Researcher: The target is the human protein Hikeshi: MFGCLVAGRLVQTAAQQVAEDKFVFDLPDYESINHVVVFMLGTIPFPEGMGGSVYFSYPDSNGMPVWQLLGFVTNGKPSAIFKISGLKSGEGSQHPFGAMNIVRTPSVAQIGISVELLDSMAQQTPVGNAAVSSVDSFTQFTQKMLDNFYNFASSFAVSQAQMTPSPSEMFIPANVVLKWYENFQRRLAQNPLFW

The starting design is a 97-residue minibinder: SDRERLITLAKWAAILLRKALRLARQGNTEEAKELIEKAILYLRRIEKLATTPEEEEIVEQAIEAAQEALQLLEQGKPDEVEEILQEAIELLEELIQ

In silico complex, binder last:
Amino acid sequence: MFGCLVAGRLVQTAAQQVAEDKFVFDLPDYESINHVVVFMLGTIPFPEGMGGSVYFSYPDSNGMPVWQLLGFVTNGKPSAIFKISGLKSGEGSQHPFGAMNIVRTPSVAQIGISVELLDSMAQQTPVGNAAVSSVDSFTQFTQKMLDNFYNFASSFAVSQAQMTPSPSEMFIPANVVLKWYENFQRRLAQNPLFW
Amino acid sequence: SDRERLITLAKWAAILLRKALRLARQGNTEEAKELIEKAILYLRRIEKLATTPEEEEIVEQAIEAAQEALQLLEQGKPDEVEEILQEAIELLEELIQ
């Protein structure tokens, strides 16, 4: 249903379902995180007239959870980037997760997704500076990453005669994915904005 | 996979029924009916994906419960709708397991 991505970490695709309409991702070592991507996973969209309100929660100086509304994901905007670096000392928002207190360590934050009627979501106000307006930037990065992967992997394509009896199929040696991964990581380390 | 699609549809249907239950408690009868009707459409899609007699029976019972809830709302009996919608939600939770 939902995915959560932090740069330099594995994508999370297995949200904890804490109610029928509420989903949570844990963010260990959240103080090192500046941005979080939240997106719709799979082929079945929200029911018509529904969407997701996205919250960020962190423990305050007393260890109590502070929840903040980051923004929304909808069928019309199925992915969004949220800036969380400036929120780690902000005031809380109205939120639907207060009755679902989860015992947490001081270094673990959470992303909460509450499935809501669009009319209810229209009355909600995200905290300022949480939404980064660059779905376009994420899209451009993703496009460049896919182009880079495709061009790299396709340069190692082998004919079907080498791999299978079906001559119309093309195959990629299994180690090409690893070579791509190592090369992409090295380029990011040299220039985090090379994309 | 058909199993992952069935589970996702069941989760959406359960959300729709839970929201309908809340609307019915608030006296928003027409909005509650709309959500129940949407949930029935999702239940009919689940019915097409069901591959076992157990799954078929569960989804049939969920459809019957949702249809009875619509009838009770039409009769102006919102207090009786809660138990029936809760039954339908529990049946969907069995499909998800």

Where do they meet?

Modeller: Every structure and binding outcome here is a computed prediction, not a measurement. The target offers a hydrophobic patch including Met1, Met50, Val115, Leu117 and the loop from Ile44 to Pro47, bordered by acidic Glu20 and Asp21. The binder's first helix lays Trp12, Ile15 and Leu16 on this patch, while its Arg5, Thr8 and Leu9 rest against target Ile44. Binder Lys11 hydrogen-bonds to target Gln17, and binder Arg18 and Lys19 form salt bridges with target Glu20 and Asp21, respectively.

Researcher: What happens if the binder takes Thr8 to Leu, Leu41 to Lys and Arg45 to Ile?

Modeller: That candidate is predicted to bind far more weakly than the start. Binder Thr8 originally lies against target Ile44, while positions 41 and 45, on the second helix, have no lasting contact. The altered binder cannot be placed reliably on the target, so there are no new contacts to explain the loss.

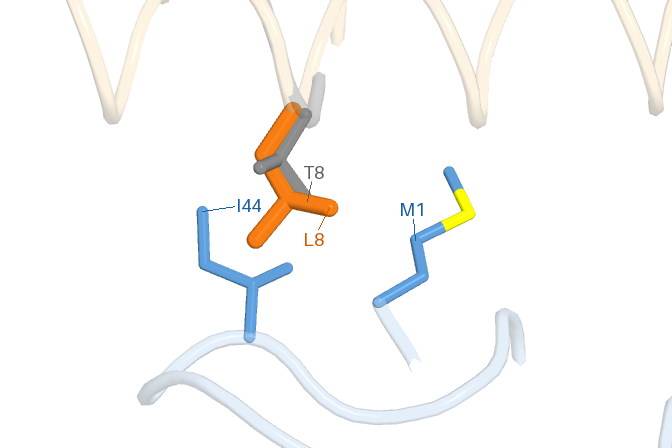
Thr8 to Leu is shown near target Met1 and Ile44, with the old side chain gray, the new one orange and target residues blue. Throughout, dashed lines are the polar contacts of just the one model drawn; a bond that most other predictions lack is treated as absent in the text.

Researcher: And Thr8 to Leu with Leu23 to Tyr?

Modeller: This is a far poorer predicted binder too. Leu8 still meets target Ile44, and Tyr23, like the leucine before it, only grazes target Leu117. Elsewhere, binder Trp12 gains contact with target Ile44, but Lys11 loses its hydrogen bond to target Gln17, and Ile15 and Leu16 leave target Met50. The first helix may be sitting differently.

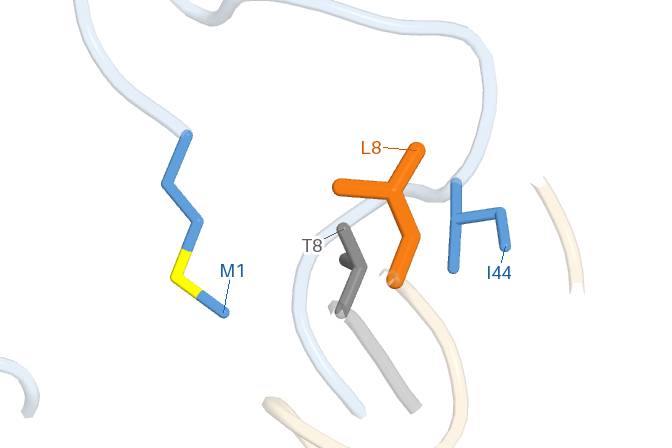
Thr8 to Leu is shown with target Met1 and Ile44.

Researcher: What about Thr8 to Leu with Leu9 to Ala?

Modeller: The pair is predicted to impair binding greatly, so the start remains the running best. Leu8 reaches target Met1 as well as Ile44, but the short Ala9 hardly meets Ile44. The bond to target Gln17 disappears again, and binder Ile15 trades target Met50 and Val115 for Met1 and Phe23. Leu8 is common to these three candidates and is the likely culprit, although it never appears alone.

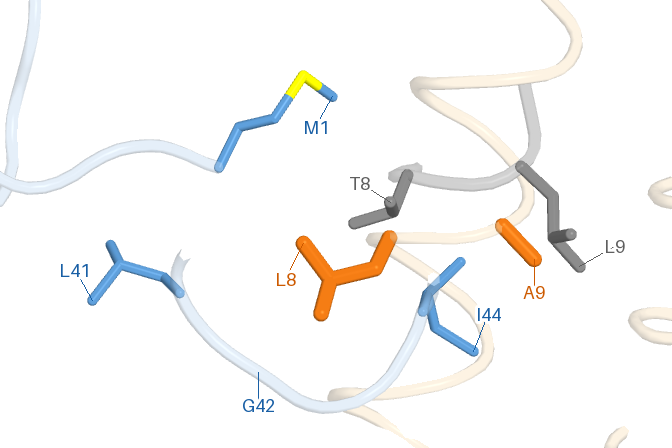
Thr8 to Leu and Leu9 to Ala are shown with target Met1, Leu41, Gly42 and Ile44.

Researcher: How does Glu93 to Arg fare?

Modeller: It is predicted to improve binding, and this candidate becomes the running best. Glu93, on the binder's fourth helix, puts a negative charge close to target Glu20, whereas arginine forms a salt bridge with it. Binder Trp12 also gains packing and a backbone hydrogen bond with target Ile44. The substitution stands alone and earns the credit, probably because it turns repulsion into attraction.

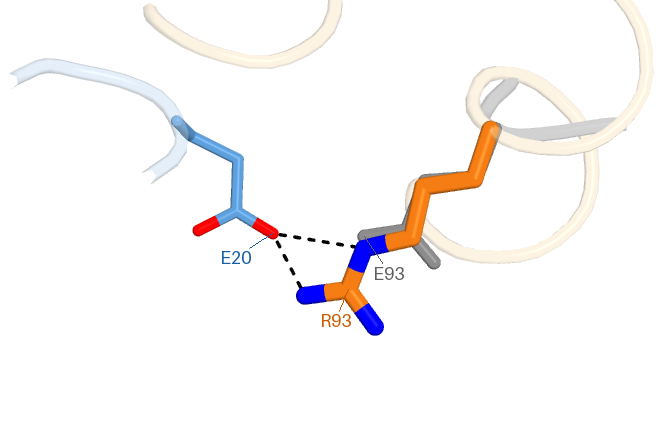
Glu93 to Arg is shown beside target Glu20.

Researcher: On that background, what comes of Thr8 to Ile, Arg22 to Glu, Glu31 to Arg, Leu41 to Glu and Arg93 to Lys?

Modeller: The candidate is predicted to bind slightly more tightly, and all five substitutions carry forward. Arg31 makes a new salt bridge with target Asp119, Lys93 keeps the bridge to target Glu20 and lies against it, and Ile8 stays on target Ile44. Position 41 remains free of the target. Against that, Glu22 replaces a salt bridge to target Asp21 with a like-charge pairing, though it removes the positive charge near target Lys22.

No single substitution can claim the gain. Still, isoleucine branches at the beta carbon, like threonine and unlike leucine, so shape may matter at position 8.

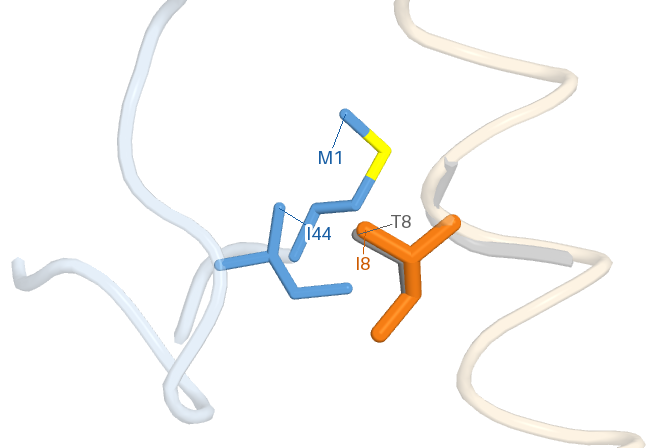
Thr8 to Ile is shown with target Met1 and Ile44.

Researcher: What about Leu9 to Ala, Gln86 to Arg and Glu90 to Lys?

Modeller: Together they are predicted to be damaging and are not kept. Lys90 removes a negative charge near target Glu20, but neither it nor Arg86 finds a lasting partner. Ala9 loses the leucine's contact with target Ile44, binder Arg5 lets go of that residue too, and binder Trp12 loses its hydrogen bond there and its contact with target Met40. A loosened hold on the loop is a plausible cause.

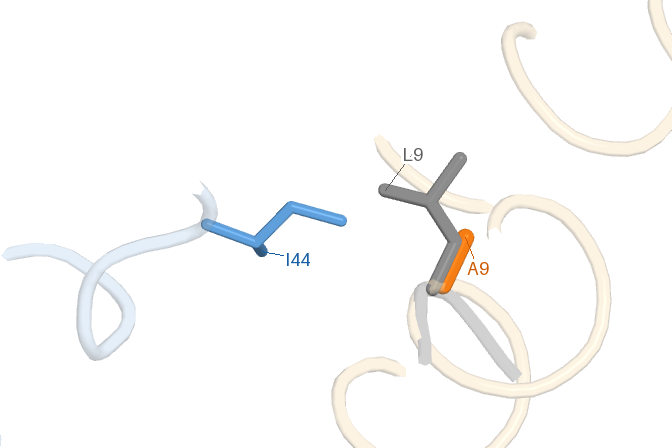
Leu9 to Ala is shown beside target Ile44.

Researcher: Suppose the substitutions are Ala14 to Lys, Leu35 to Phe and Tyr42 to Phe.

Modeller: That gives a far poorer predicted binder, and the running best stands. Locally, things look favorable: Lys14 forms a salt bridge with target Glu20, Phe35 meets target Leu117 more fully, and Phe42 stays on target Pro47 despite lacking the hydroxyl. However, binder Lys11 loses its bond to target Gln17, and Trp12 loses target Met40 and its bond to the Ile44 backbone. These indirect losses may outweigh the new contacts.

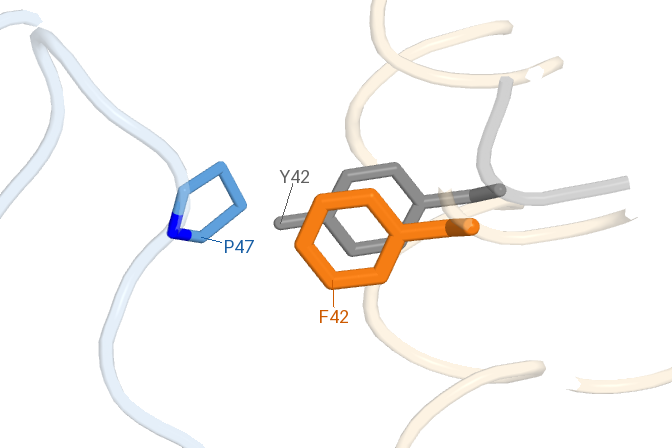
Tyr42 to Phe is shown beside target Pro47.

Researcher: What do Leu23 to Met, Gln26 to Arg and Glu34 to Tyr do?

Modeller: They are predicted to be tolerated, with binding about the same, and are not carried forward. Met23 covers target Leu117 as leucine does in the running best, Arg26 finds no regular partner, and Tyr34 only brushes target Glu48. Binder Trp12 loses its bond to the target's Ile44 backbone here too, so that loss alone seems insufficient to explain the earlier setbacks.

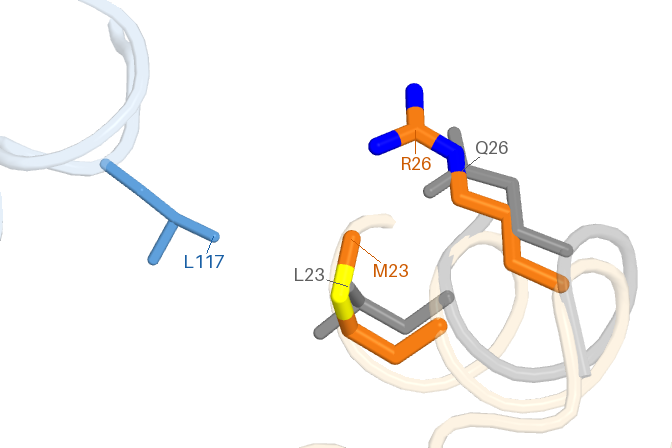
Leu23 to Met and Gln26 to Arg are shown with target Leu117.

Researcher: And Leu35 to Phe by itself?

Modeller: It is predicted to impair binding slightly, so leucine stays. The ring turns a glancing contact with target Leu117 into fuller packing, but binder Trp12 loses target Met40, perhaps because the added bulk shifts the binder. This small effect suggests that the large drop in the earlier Phe35 candidate involves Lys14, Phe42 or the combination.

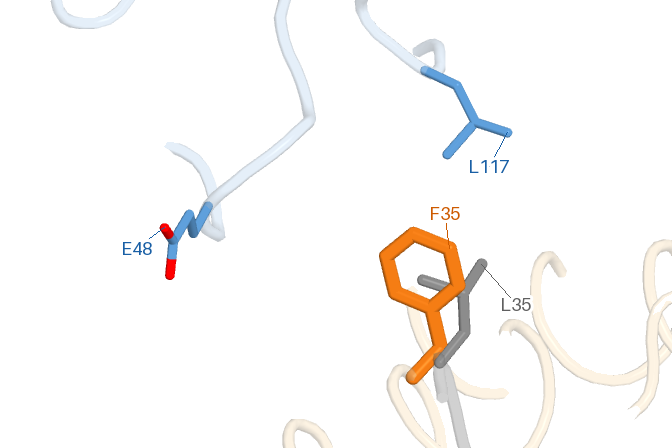
Leu35 to Phe is shown with target Glu48 and Leu117.

Researcher: How about Glu30 to Lys with Lys38 to Arg?

Modeller: Predicted binding is essentially unchanged, and so is the running best. Position 30 does not engage the target with either charge. Arg38 lies against target Glu48 and hydrogen-bonds to its backbone, where lysine only skims it, yet that brings no evident benefit.

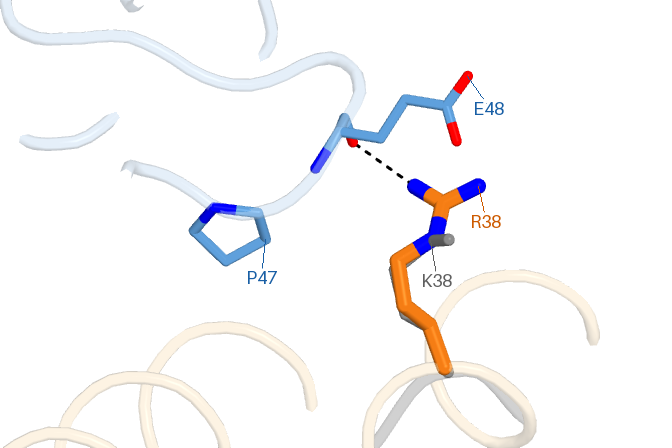
Lys38 to Arg is shown with target Pro47 and Glu48.

Researcher: What follows from Leu23 to Met with Ile96 to Tyr?

Modeller: This is a slightly better predicted binder and becomes the running best. Met23 maintains the packing against target Leu117, while Tyr96 just reaches target Gln17 and Glu20, which isoleucine does not. Since Met23 also appears in a neutral candidate, the tyrosine may be responsible, but its contacts are faint and neither substitution is isolated.

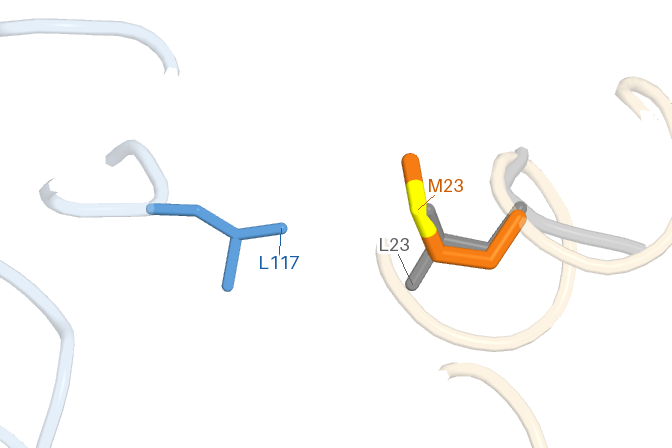
Leu23 to Met is shown beside target Leu117.

Researcher: What does Lys93 to Asn do?

Modeller: The candidate is predicted to bind more weakly, so lysine is retained. Asparagine hydrogen-bonds to target Glu20 but gives up the salt bridge and packing, and binder Ile15 loses target Phe23. Taken with the glutamate and arginine versions, this suggests that position 93 needs a long, positive side chain, with polarity alone falling short.

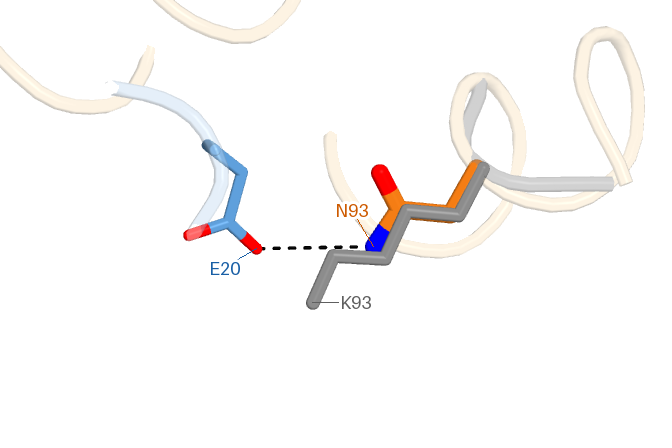
Lys93 to Asn is shown beside target Glu20.

Researcher: And Gln26 to Arg, Glu34 to Tyr and Glu90 to Arg?

Modeller: These are predicted to be tolerated without real gain, and are not adopted. Arg26 again has no partner, and Tyr34 grazes target Glu48. Arg90 removes the like charge near target Glu20 but, unlike Arg93, forms no bridge, which may be why this reversal brings no apparent advantage.

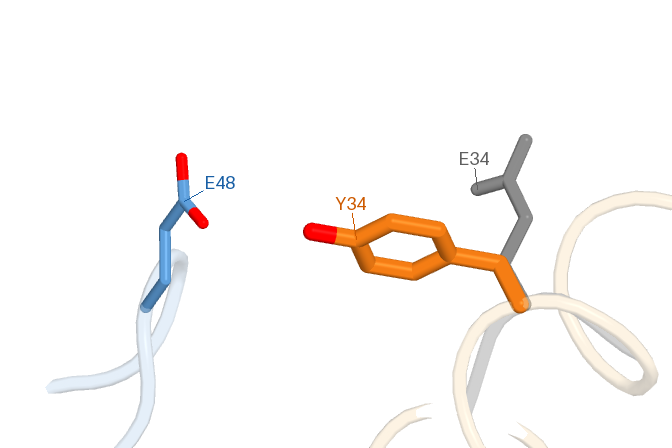
Glu34 to Tyr is shown beside target Glu48.

Researcher: What about Glu22 to Gln, Met23 to Leu and Tyr96 to Ile?

Modeller: The set is predicted to be slightly damaging, leaving the running best in place. Gln22 removes the like charge near target Asp21, Leu23 still meets target Leu117, and Ile96 gives up the light touches on target Gln17 and Glu20. The latter two substitutions undo the earlier slight gain, which could account for the result without any effect from position 22.

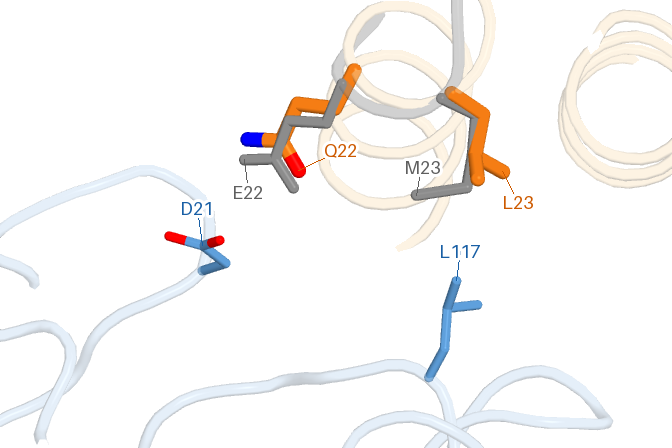
Met23 to Leu and Glu22 to Gln are shown with target Asp21 and Leu117.

Researcher: How does Lys11 to Leu fare?

Modeller: It is predicted to impair binding and is not kept. Leucine stays against target Met1 and adds target Phe23, but cannot hydrogen-bond to target Gln17. Binder Ile15 also loses target Phe23 and Met50, and Arg31 loses its bridge to target Asp119. Lysine probably suits this spot because it offers both a hydrocarbon stem for packing and a polar tip.

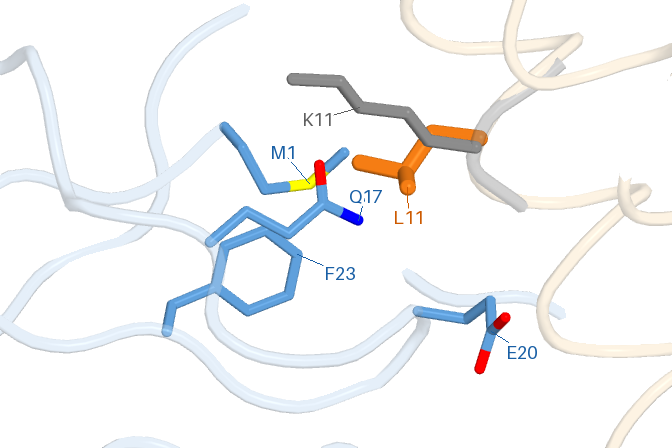
Lys11 to Leu is shown with target Met1, Gln17, Glu20 and Phe23.

Researcher: Which design is best overall?

Modeller: It is the candidate that adds Met23 and Tyr96: SDRERLIILAKWAAILLRKALEMARQGNTERAKELIEKAIEYLRRIEKLATTPEEEEIVEQAIEAAQEALQLLEQGKPDEVEEILQEAIELLKELYQ

Relative to the start, it carries Thr8 to Ile, Arg22 to Glu, Leu23 to Met, Glu31 to Arg, Leu41 to Glu, Glu93 to Lys and Ile96 to Tyr. It is predicted to bind far more tightly than the start, with a confidently modelled interface.

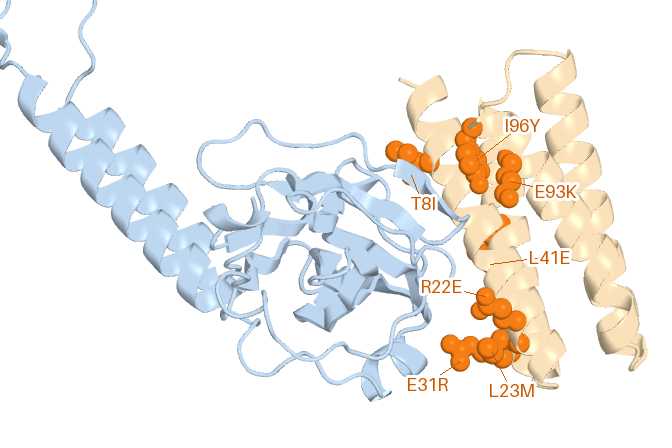
The whole final complex is shown with the target pale blue, the binder pale orange and side chains that differ from the start as orange spheres.

Researcher: So what does Hikeshi want from a binder?

Modeller: The predictions favor a helix with a hydrophobic face on the target patch around Met1, Pro47, Met50 and Val115. Binder Trp12, Ile15 and Leu16 form its core, judging from contacts, since none is substituted. Around them, the favored design places Ile8 and Leu9 on target Ile44, Tyr42 on target Pro47, and aliphatic side chains at 23 and 35 on target Leu117.

At the rim, the predictions favor long, positive side chains that reach a partner: lysine or arginine at 93 for target Glu20 and Lys11 for target Gln17, most clearly. Binder Arg18, Lys19 and Arg31 add bridges to target Glu20, Asp21 and Asp119, respectively.

They disfavor glutamate or asparagine at binder position 93, leucine at 11 and, mildly, phenylalanine at 35. Leu8, Ala9, and Lys14 with Phe42 are suspect, though seen only in combinations. Added positive charge without a partner shows no predicted benefit, and a new contact seems worthwhile only if the first helix keeps its hold on the target.